A methionine in a loop just beyond a helix marks this site on a Sinorhizobium serine hydrolase family protein, and all three CDRs of the starting nanobody touch it. The structures and binding changes described here all come from computational prediction, with no laboratory measurement.

Target sequence: MAKTLIVPGLFGSGEGHWQRHWLADHLGAAIVEQEDWNRPTLARWRAALEAEIARHETVDLVAHSLGSVLVAALADRALAKRVRSALLVAPCDLDETERLHPGAIDFGVMPNLVLPFPSLIVGSLNDPYMPFDRLKPLSGTWGSGLVDLGHAGHINVASGFGRWAHGYDLLKVLNGMGRLKPQAPATRKNPGSLSVVDTDTRQTLPQLPSSRPEGVKSSSPR

Starting nanobody: QVQLVESGGGLVQAGGSLRLSCAASGIDLSDSIVAWYRQDPGKQRALVARISNYGSTLYDDSVKGRFTISRDNAKNTVHLQMNSLKPEDTAVYYCNALDFKLVKIYWGQGTQVTVSS

Predicted starting complex, target first:
Amino acid sequence: MAKTLIVPGLFGSGEGHWQRHWLADHLGAAIVEQEDWNRPTLARWRAALEAEIARHETVDLVAHSLGSVLVAALADRALAKRVRSALLVAPCDLDETERLHPGAIDFGVMPNLVLPFPSLIVGSLNDPYMPFDRLKPLSGTWGSGLVDLGHAGHINVASGFGRWAHGYDLLKVLNGMGRLKPQAPATRKNPGSLSVVDTDTRQTLPQLPSSRPEGVKSSSPR
Amino acid sequence: QVQLVESGGGLVQAGGSLRLSCAASGIDLSDSIVAWYRQDPGKQRALVARISNYGSTLYDDSVKGRFTISRDNAKNTVHLQMNSLKPEDTAVYYCNALDFKLVKIYWGQGTQVTVSS
């Protein structure tokens, strides 16, 4: 049974957020904890996400905003093979997020690799964190499906998204996407393909990814 | 009410080409993620290629460079151009569509591809 991991964005997901309802509504759901919700860096946030993924054989990821960008940053990571699917709600544009919250984030550039797991972007036509004309090509870059909820703001409490049961249905459909099967010889795993990778990874994946910080940047001109 | 119909399969010599088509009725494939799967006798279906609703493509490594998935929204069809075919490509090929408006997954009946040495 796949574990559902909730991946919040900048400032976390406070009381009333659909991610908090998701966590309460599903016994098999857990939140990915971050040390500092207010000053995210890619290196720290990806390390925490990967540590949580490593505790489970298979996960579904349910992400919001900067959390969706974080999930996309798994594309070239070894632990991505444990991700069965990812629901990527309202991914933020990193430049727009910097403009709205100067100096708050250190995530480098938008991830630009095809995701090795099935994914669906849930977008909004009037998201202040992501112009739709930038979201459409991003869905192509990531190889994700894209559905929009109309004028849904940032798909958060402020735009009316408390308990969001439709999200549960979207994840179920996404989980119905077939996966690549390994070819008959076990030694012919296809890294980076849609093939299902053998899950005996405890001995090869226990270490946290501390050697690849993309977010090694100071927040100030100094 | 929703149907996916595959066509274009058949017998071909190694090195040859085939073009598979998936025609849909009852759903609009322009709003769907569409994929081709193949199934060897006695095995589970395996993903071959996928095209997202905004046109991005993804291929299994065993077919990359040889197969091309494409979308024709005007005819509500998706195609799989299969070049440089190998005996290992012999399988039943299935079209699959994920429709996020109806929150449903649809499969075609399959079309046989046989590649002779």
């Amino acid at each position: 049974m796949a574990k559902t991991l909730i991946v919040p964005g900048l400032f976390g997901s406070g009381e009333g957020h659909w991610q908090r309802h998701w966590l309460a509504d599903h016994l098999g759901a857990a939140i990915v904890e971050q040390e500092d919700w207010n000053r995210p860096t890619l290196a720290r946030w990806r390390a925490a996400l990967e540590a949580e993924i490593a505790r489970h054989e298979t996960v579904d990821l349910v992400a919001h905003s900067l959390g969706s960008v974080l999930v996309a940053a798994l594309a070239d990571r070894a632990l991505a093979k444990r991700v069965r699917s990812a629901l990527l709600v309202a991914p933020c544009d990193l430049d727009e997020t910097e403009r709205l919250h100067p100096g708050a984030i250190d995530f480098g550039v938008m991830p630009n690799l095809v995701l090795p797991f099935p994914s669906l972007i849930v977008g909004s036509l009037n998201d202040p964190y992501m112009p739709f004309d930038r979201l459409k090509p991003l869905s192509g870059t990531w190889g994700s499906g894209l559905v929009d909820l109309g004028h849904a703001g940032h798909i958060n409490v402020a735009s009316g998204f408390g308990r969001w049961a439709h999200g549960y249905d979207l994840l179920k459909v996404l989980n119905g996407m077939g996966r690549l099967k390994p070819q008959a010889p076990a030694t012919r795993k296809n890294p980076g393909s849609l093939s299902v990778v053998d899950t005996d990874t405890r001995q090869t994946l226990p270490q946290l990814p501390s050697s690849r910080p993309e977010g090694v940047k100071s927040s100030s001109p100094r | 009410q929703v149907q996916l119909v595959e066509s274009g399969g058949g017998l071909v010599q190694a090195g040859g080409s085939l073009r598979l088509s998936c025609a849909a009725s009852g759903i609009d494939l322009s709003d769907s993620i569409v994929a081709w799967y193949r199934q060897d006798p006695g095995k589970q279906r395996a993903l071959v290629a996928r095209i997202s609703n905004y046109g991005s493509t993804l291929y299994d490594d065993s077919v990359k460079g040889r197969f091309t998935i494409s979308r024709d929204n005007a005819k509500n069809t998706v195609h799989l151009q299969m070049n440089s075919l190998k005996p290992e490509d012999t399988a039943v090929y299935y079209c699959n569509a994920l429709d996020f408006k109806l929150v449903k997954i649809y499969w075609g009946q399959g079309t046989q591809v046989t590649v002779s040495s």

Numbering runs sequentially along each chain and follows no antibody scheme. Residues belong to the nanobody unless labelled as the target's. At the outset, I33 in CDR1, R50 in CDR2 and L98 in CDR3 surround the methionine, target M177. CDR2 also meets the strand carrying target L146, CDR3 lies along the helix carrying target V173, and framework Y37 hydrogen-bonds to the backbone of target G178. Each variant is compared with the parent sequence, meaning the best design so far.

The first variant is L98->P/F100->H/I105->P, in CDR3. L98 rests on target V173 and M177, F100 on target L120, L170 and V173, and I105 on target V173 and G176. We would call this a large loss for predicted binding. No reliable pose emerges. The prolines may distort the loop, and histidine is probably too polar for this hydrophobic surface.

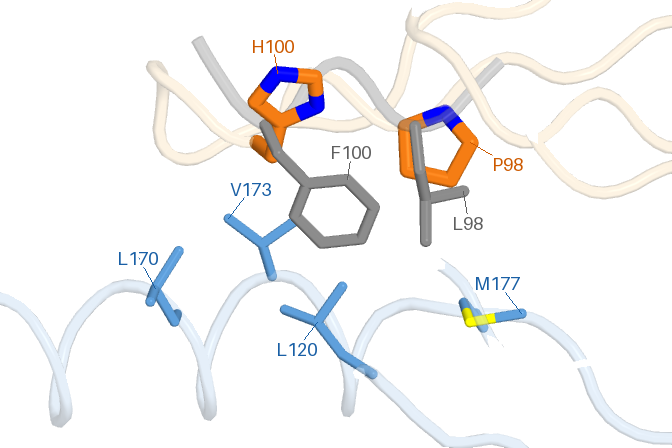
L98->P and F100->H near target L120, L170, V173 and M177, with old side chains gray, new ones orange and target residues blue. Dashes in these pictures mark polar contacts in a single prediction; a bond that most other predictions lack is treated as absent in the text.

N53->D/Y54->T/L58->S alters CDR2, where N53 hydrogen-bonds to the backbone of target L146, Y54 lies against target K136 and L146, and L58 grazes target V114. The predicted effect on binding is strongly detrimental. The nanobody cannot be placed with confidence. One possible cause is that the aspartate side chain, unlike asparagine, cannot donate a hydrogen bond to the strand.

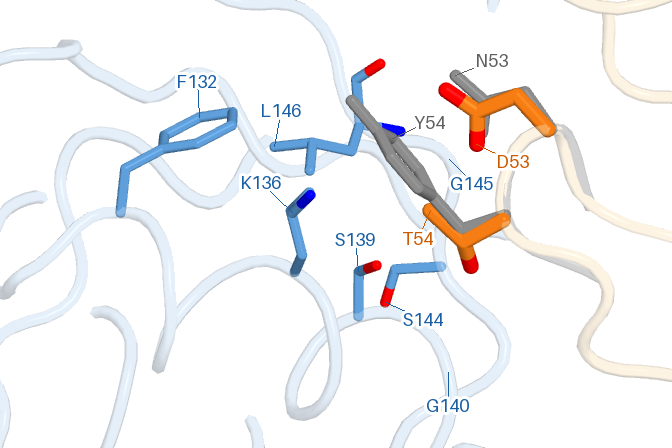
N53->D and Y54->T beside target K136, S139 and L146.

Y54->V changes only the tyrosine that contacts target K136 and L146. If this mutation is made, binding is predicted to be better. Valine keeps the contact with target L146, and the pose shifts so that V103 reaches target L170. Removing the rigid ring may let the nanobody settle more comfortably. This variant becomes the parent sequence.

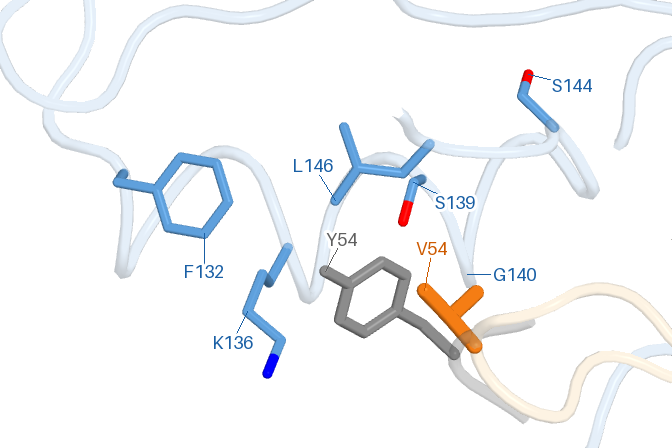
Y54->V with target K136, S139 and L146.

In S56->Q/T57->L/K104->F, the outgoing S56 hydrogen-bonds to the backbone of target G140, T57 has no consistent partner, and K104 in CDR3 brushes target V173. These substitutions sharply reduce predicted affinity. Without a dependable pose the cause is uncertain, although glutamine may be too long for a position so near the target backbone.

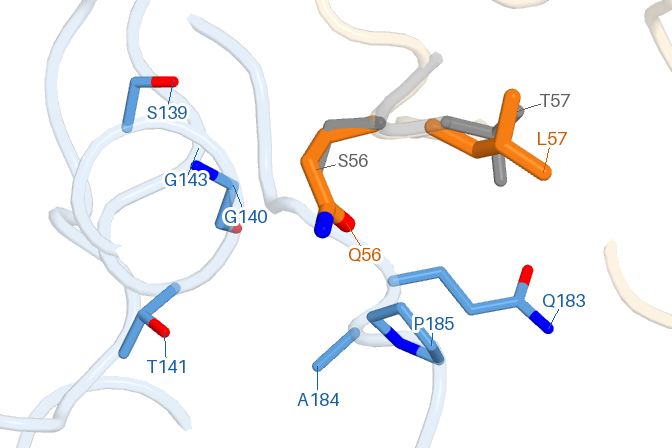
S56->Q and T57->L near target G140, G143 and Q183.

Y59->D replaces a CDR2 tyrosine that makes no persistent contact with the target. The computed outcome is a greatly destabilized complex, with no well-defined pose. The parent's contacts do not explain this. The tyrosine may support the nanobody's own structure, or a negative charge may be poorly tolerated here.

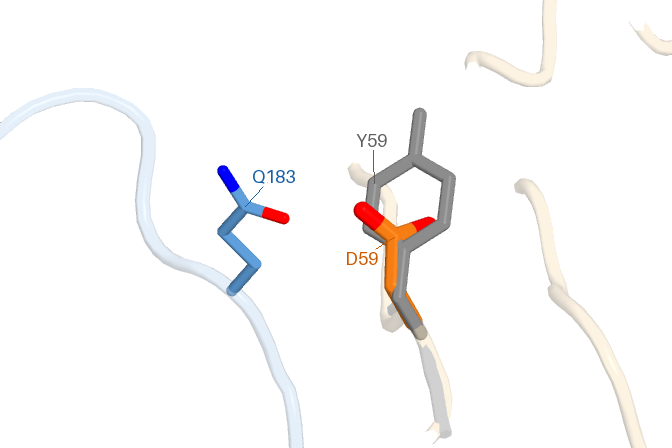
Y59->D and target Q183.

R50->L/N53->D/F100->I spans CDR2 and CDR3. R50 leans on target M177 and hydrogen-bonds to the backbone of target G178, N53 bonds to the backbone of target L146, and F100 now sits on target L120 and V147. We would count this a major setback for predicted binding. The pose is unresolved. Neither leucine nor aspartate has a side-chain donor, so both hydrogen bonds may be lost.

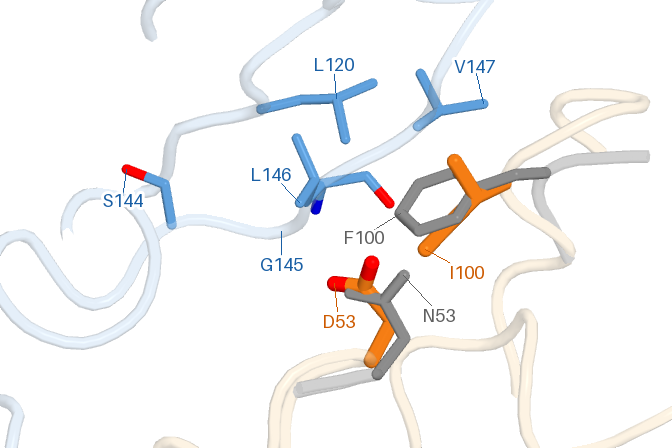
N53->D and F100->I with target L120, L146 and V147.

V54->I/L58->F/I105->T changes V54, which touches target L146, L58, which now meets target L180, and I105, which covers target V173 and G176. With these mutations, binding is expected to be much poorer. No trustworthy arrangement is found. Threonine may weaken hydrophobic contact with the helix, but its effect cannot be separated from those of the larger CDR2 side chains.

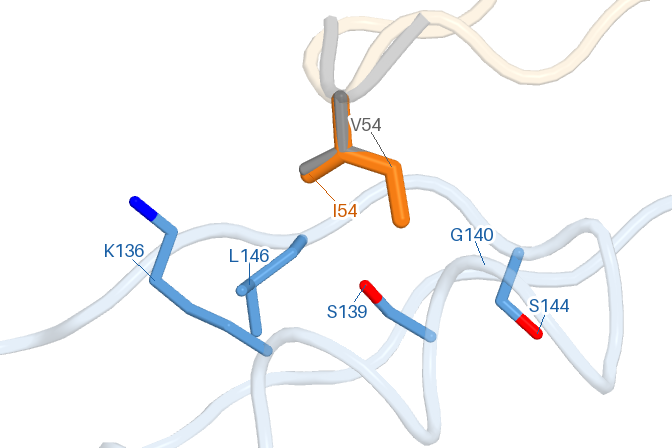
V54->I beside target K136, S139 and L146.

S52->T/V54->R/L58->F lies wholly in CDR2, where S52 only skims target S144, V54 contacts target L146 and L58 contacts target L180. The substitutions greatly enhance predicted affinity and are carried forward. In a shifted pose, T52 sits against target S144, while R54 runs along target K136 and L146 and hydrogen-bonds to target S139. F58 spreads over target V114, G143, L180, K181 and P182.

Elsewhere, Y59 forms a backbone-to-backbone hydrogen bond with target K181, framework L47 meets target G178, and S56 meets target G143. Y37 and S56 lose their hydrogen bonds, and I105 leaves target G176. Broader packing by CDR2 plausibly outweighs these losses. L58->F also appears in the preceding variant, so it does not guarantee a gain.

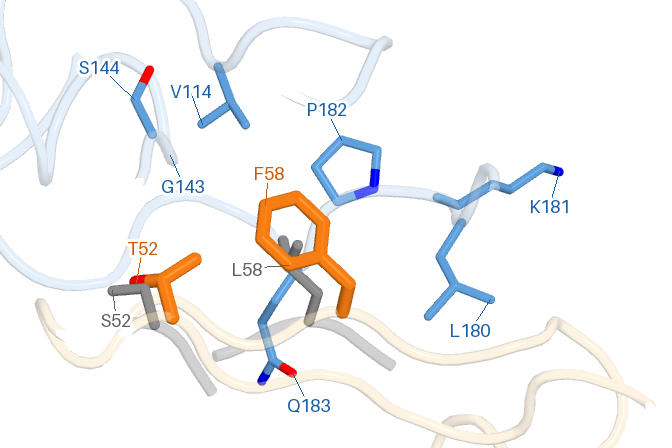
S52->T and L58->F with target V114, G143, S144 and L180 to P182.

T52->N/R54->D/F100->Y replaces T52, on target S144, R54, on target K136, S139 and L146, and F100, currently on target L120 and L170. The modelled effect on binding is severely detrimental, and the new contacts cannot be assigned. Aspartate lacks the reach of arginine, and the tyrosine hydroxyl may be costly to bury among leucines.

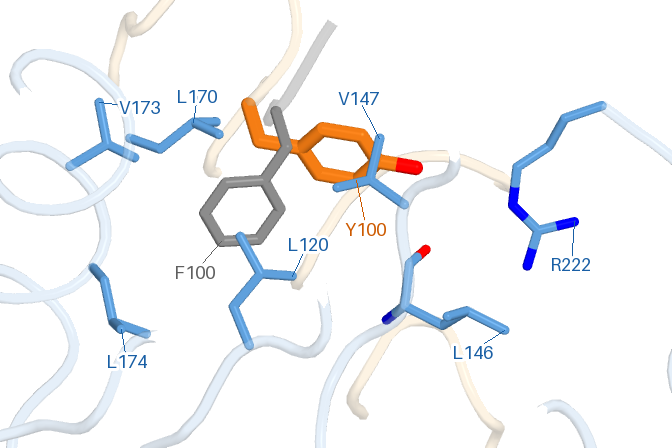
F100->Y among target L120, V147, L170 and V173.

In I33->L/N53->S/F58->I, I33 adjoins target M177, N53 bonds to the backbone of target L146, and F58 covers target V114, G143 and L180 to P182. If these changes are made, predicted binding is far poorer. The complex has no credible pose. Serine may fall short of the strand, and isoleucine may not replace the flat surface of the ring.

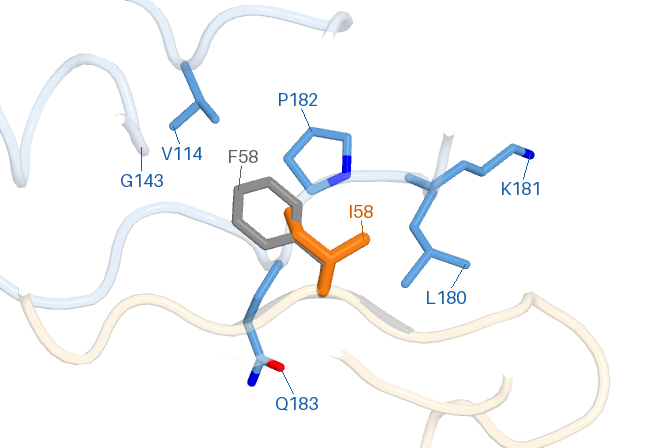
F58->I near target V114, G143 and L180 to P182.

T52->V/F58->L/Y59->N alters T52, beside target S144, the same F58 ring, and Y59, which pairs with the backbone of target K181 and touches target Q183. The substitutions markedly reduce computed affinity. V52 retains target S144, but L58 keeps only target V114 and L180, and N59 loses the backbone pairing and merely grazes target L180. As the pose shifts, I33 gains target G145, while R54 parts from target K136 and S139, and S56 from target G143. The smaller side chains at 58 and 59 may loosen CDR2 as a whole.

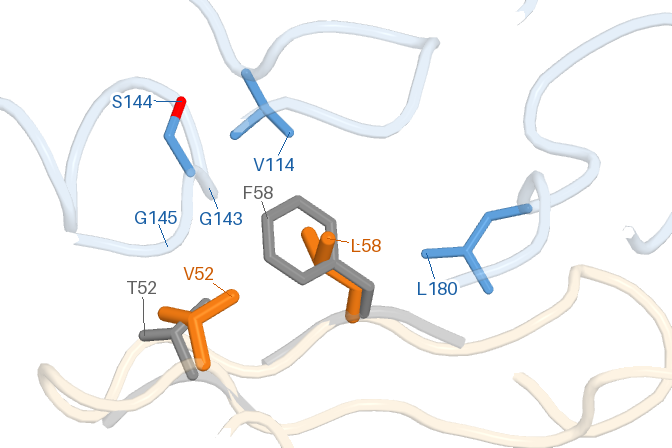
T52->V and F58->L with target V114, S144 and L180.

G55->H/S56->A/V103->A involves G55, which has no regular partner, S56, on target G143, and the CDR3 residue V103, on target D169, L170 and V173. The predicted outcome is a more stable complex, and the variant becomes the parent sequence. H55 lightly touches target L194, A56 stays on target G143, and A103 retains target D169 and L170. A shift in pose brings I33 to target G145 and F100 to target L146, while R50 leaves target L180. The alanines may allow a closer fit against the strand, though no mutation is tested alone.

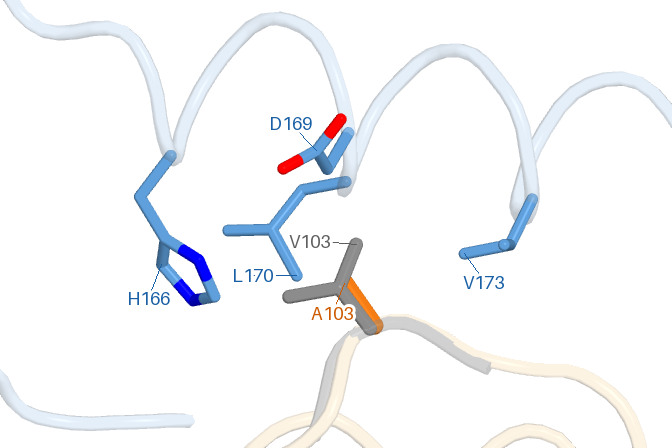
V103->A beside target H166, D169, L170 and V173.

I33->L/T52->S/I105->M changes a residue in each CDR: I33 on target G145 and M177, T52 on target S144, and I105 on target V173. We would call this a heavy loss for modelled binding. The nanobody adopts a different pose, in which L33 keeps only target M177, S52 scarcely reaches target S144, and M105 skims target G176 and V196. All three outgoing residues are beta-branched, and their restricted shapes may help to hold the interface in register.

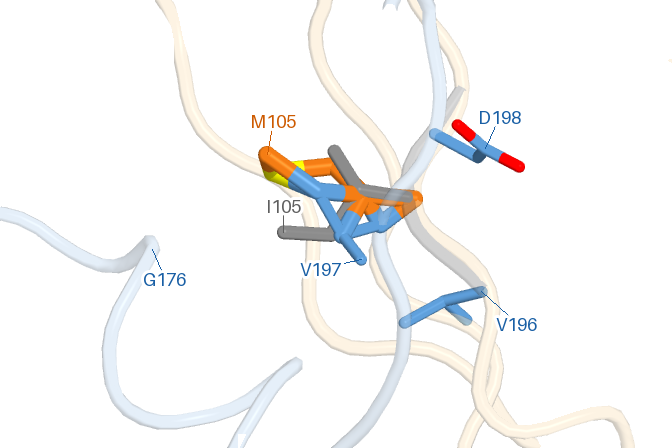
I105->M near target G176 and V196.

R54->Q/F100->L removes the arginine that contacts target K136 and L146 and hydrogen-bonds to target S139. F100 at this stage lies on target L120, L146 and V147, with a backbone hydrogen bond to target H166. The predicted effect on binding is favorable, and both mutations are kept. Q54 rests on target S139 and L146, and L100 on target L120, G145 and V147.

The pose shifts, restoring the hydrogen bond from Y37 to target G178 and bringing L98 to target G176, while F58 leaves target L180 and P182, and Y59 leaves target Q183. Leucine may fit the strand surface more snugly, and glutamine avoids a positive charge beside target K136. Either or both could account for the gain.

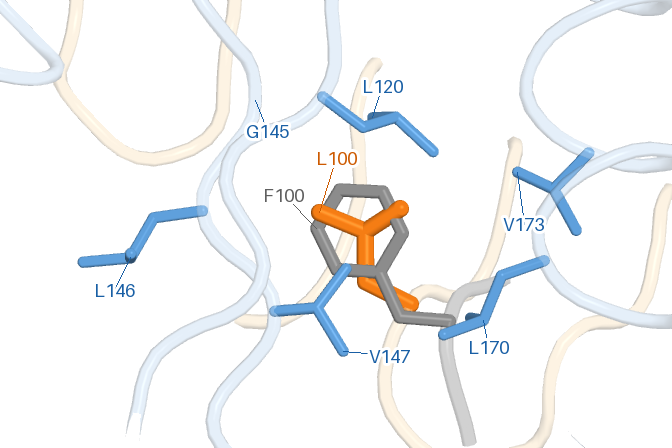
F100->L with target L120, G145 and V147.

In F58->L/Y59->W/K104->I, F58 lies against target V114 and G143, while Y59 and K104 make only glancing contact with target L180 and V173, respectively. With these mutations, binding is expected to be much weaker. L58 moves to target L180, K181 and P182, W59 pairs with the backbone of target K181 and touches target Q183, and I104 remains peripheral. Other contacts form too, but Y37 loses its hydrogen bond, L98 loses target G176 and L100 loses target G145. The added contacts apparently do not compensate for those surrendered.

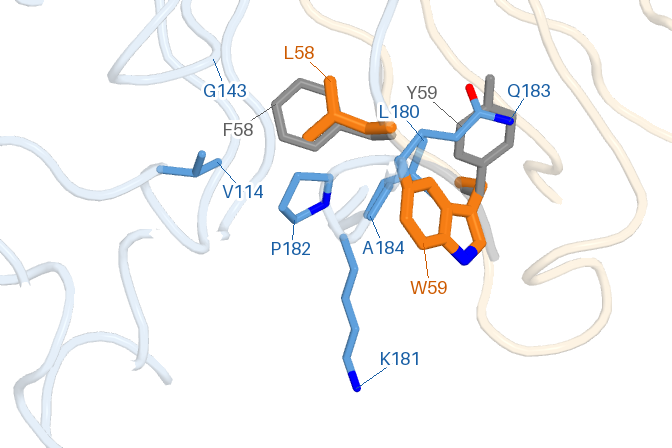
F58->L and Y59->W near target V114, G143 and L180 to Q183.

R50->L/L98->F/A103->V affects R50, which engages target M177 and the backbone of target G178, L98, on target V173, G176 and M177, and A103, on target D169. The substitutions greatly reduce predicted affinity. In a different pose, L50 hardly reaches target V173, F98 lies on target D169 and L170, and V103 meets target H166. Earlier parent sequences accommodate V103, so the departure of residues 50 and 98 from target M177 is the likelier cause.

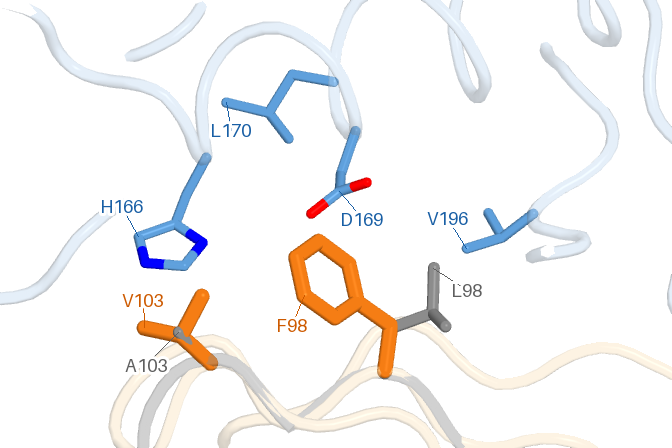
L98->F and A103->V with target H166, D169 and L170.

The best design overall carries S52->T/Y54->Q/G55->H/S56->A/L58->F/F100->L/V103->A. Its interface is modelled with confidence, and it is predicted to bind far better than the starting nanobody.

Final sequence: QVQLVESGGGLVQAGGSLRLSCAASGIDLSDSIVAWYRQDPGKQRALVARITNQHATFYDDSVKGRFTISRDNAKNTVHLQMNSLKPEDTAVYYCNALDLKLAKIYWGQGTQVTVSS

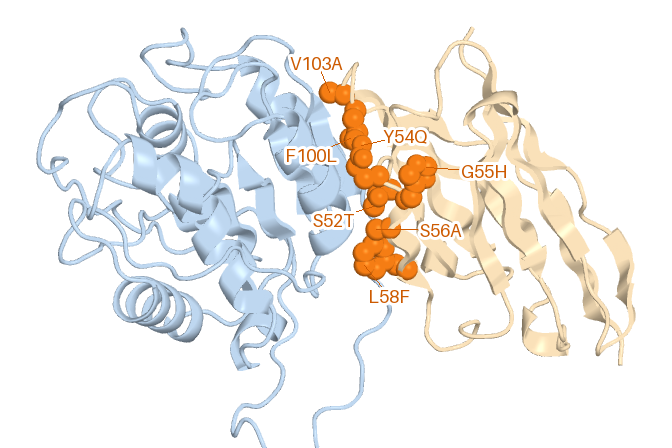
The whole final complex, with the target pale blue, the nanobody pale orange and side chains that differ from the start shown as orange spheres.

For this target, the predictions favor a binder that encloses target M177 with I33, R50 and L98 and offers hydrogen bonds to exposed backbone, from Y37 and R50 to target G178 and from N53 to target L146. Framework L47 adds packing on target G178 and L180. In CDR2, the favored combination is threonine at 52 against target S144, glutamine at 54 against target S139 and L146, a small residue at 56 over target G143, and phenylalanine at 58 on target V114 and G143. Position 54 is comparatively flexible, as valine and arginine also appear in improved variants. In CDR3, the predictions favor a nonpolar residue such as leucine at 100, facing target L120 and V147, and a small one at 103 beside target D169.

The predictions argue against prolines in CDR3, aspartates at 53, 54 or 59, polar rings at 100, and exchanging F58 for an aliphatic residue. Every variant that replaces I33, R50, N53, Y59, L98 or I105 fares much worse, even though Y59 and I105 are not among the main final contacts. Only Y54->V and Y59->D are tested singly, so the other preferences are inferred from combinations of mutations.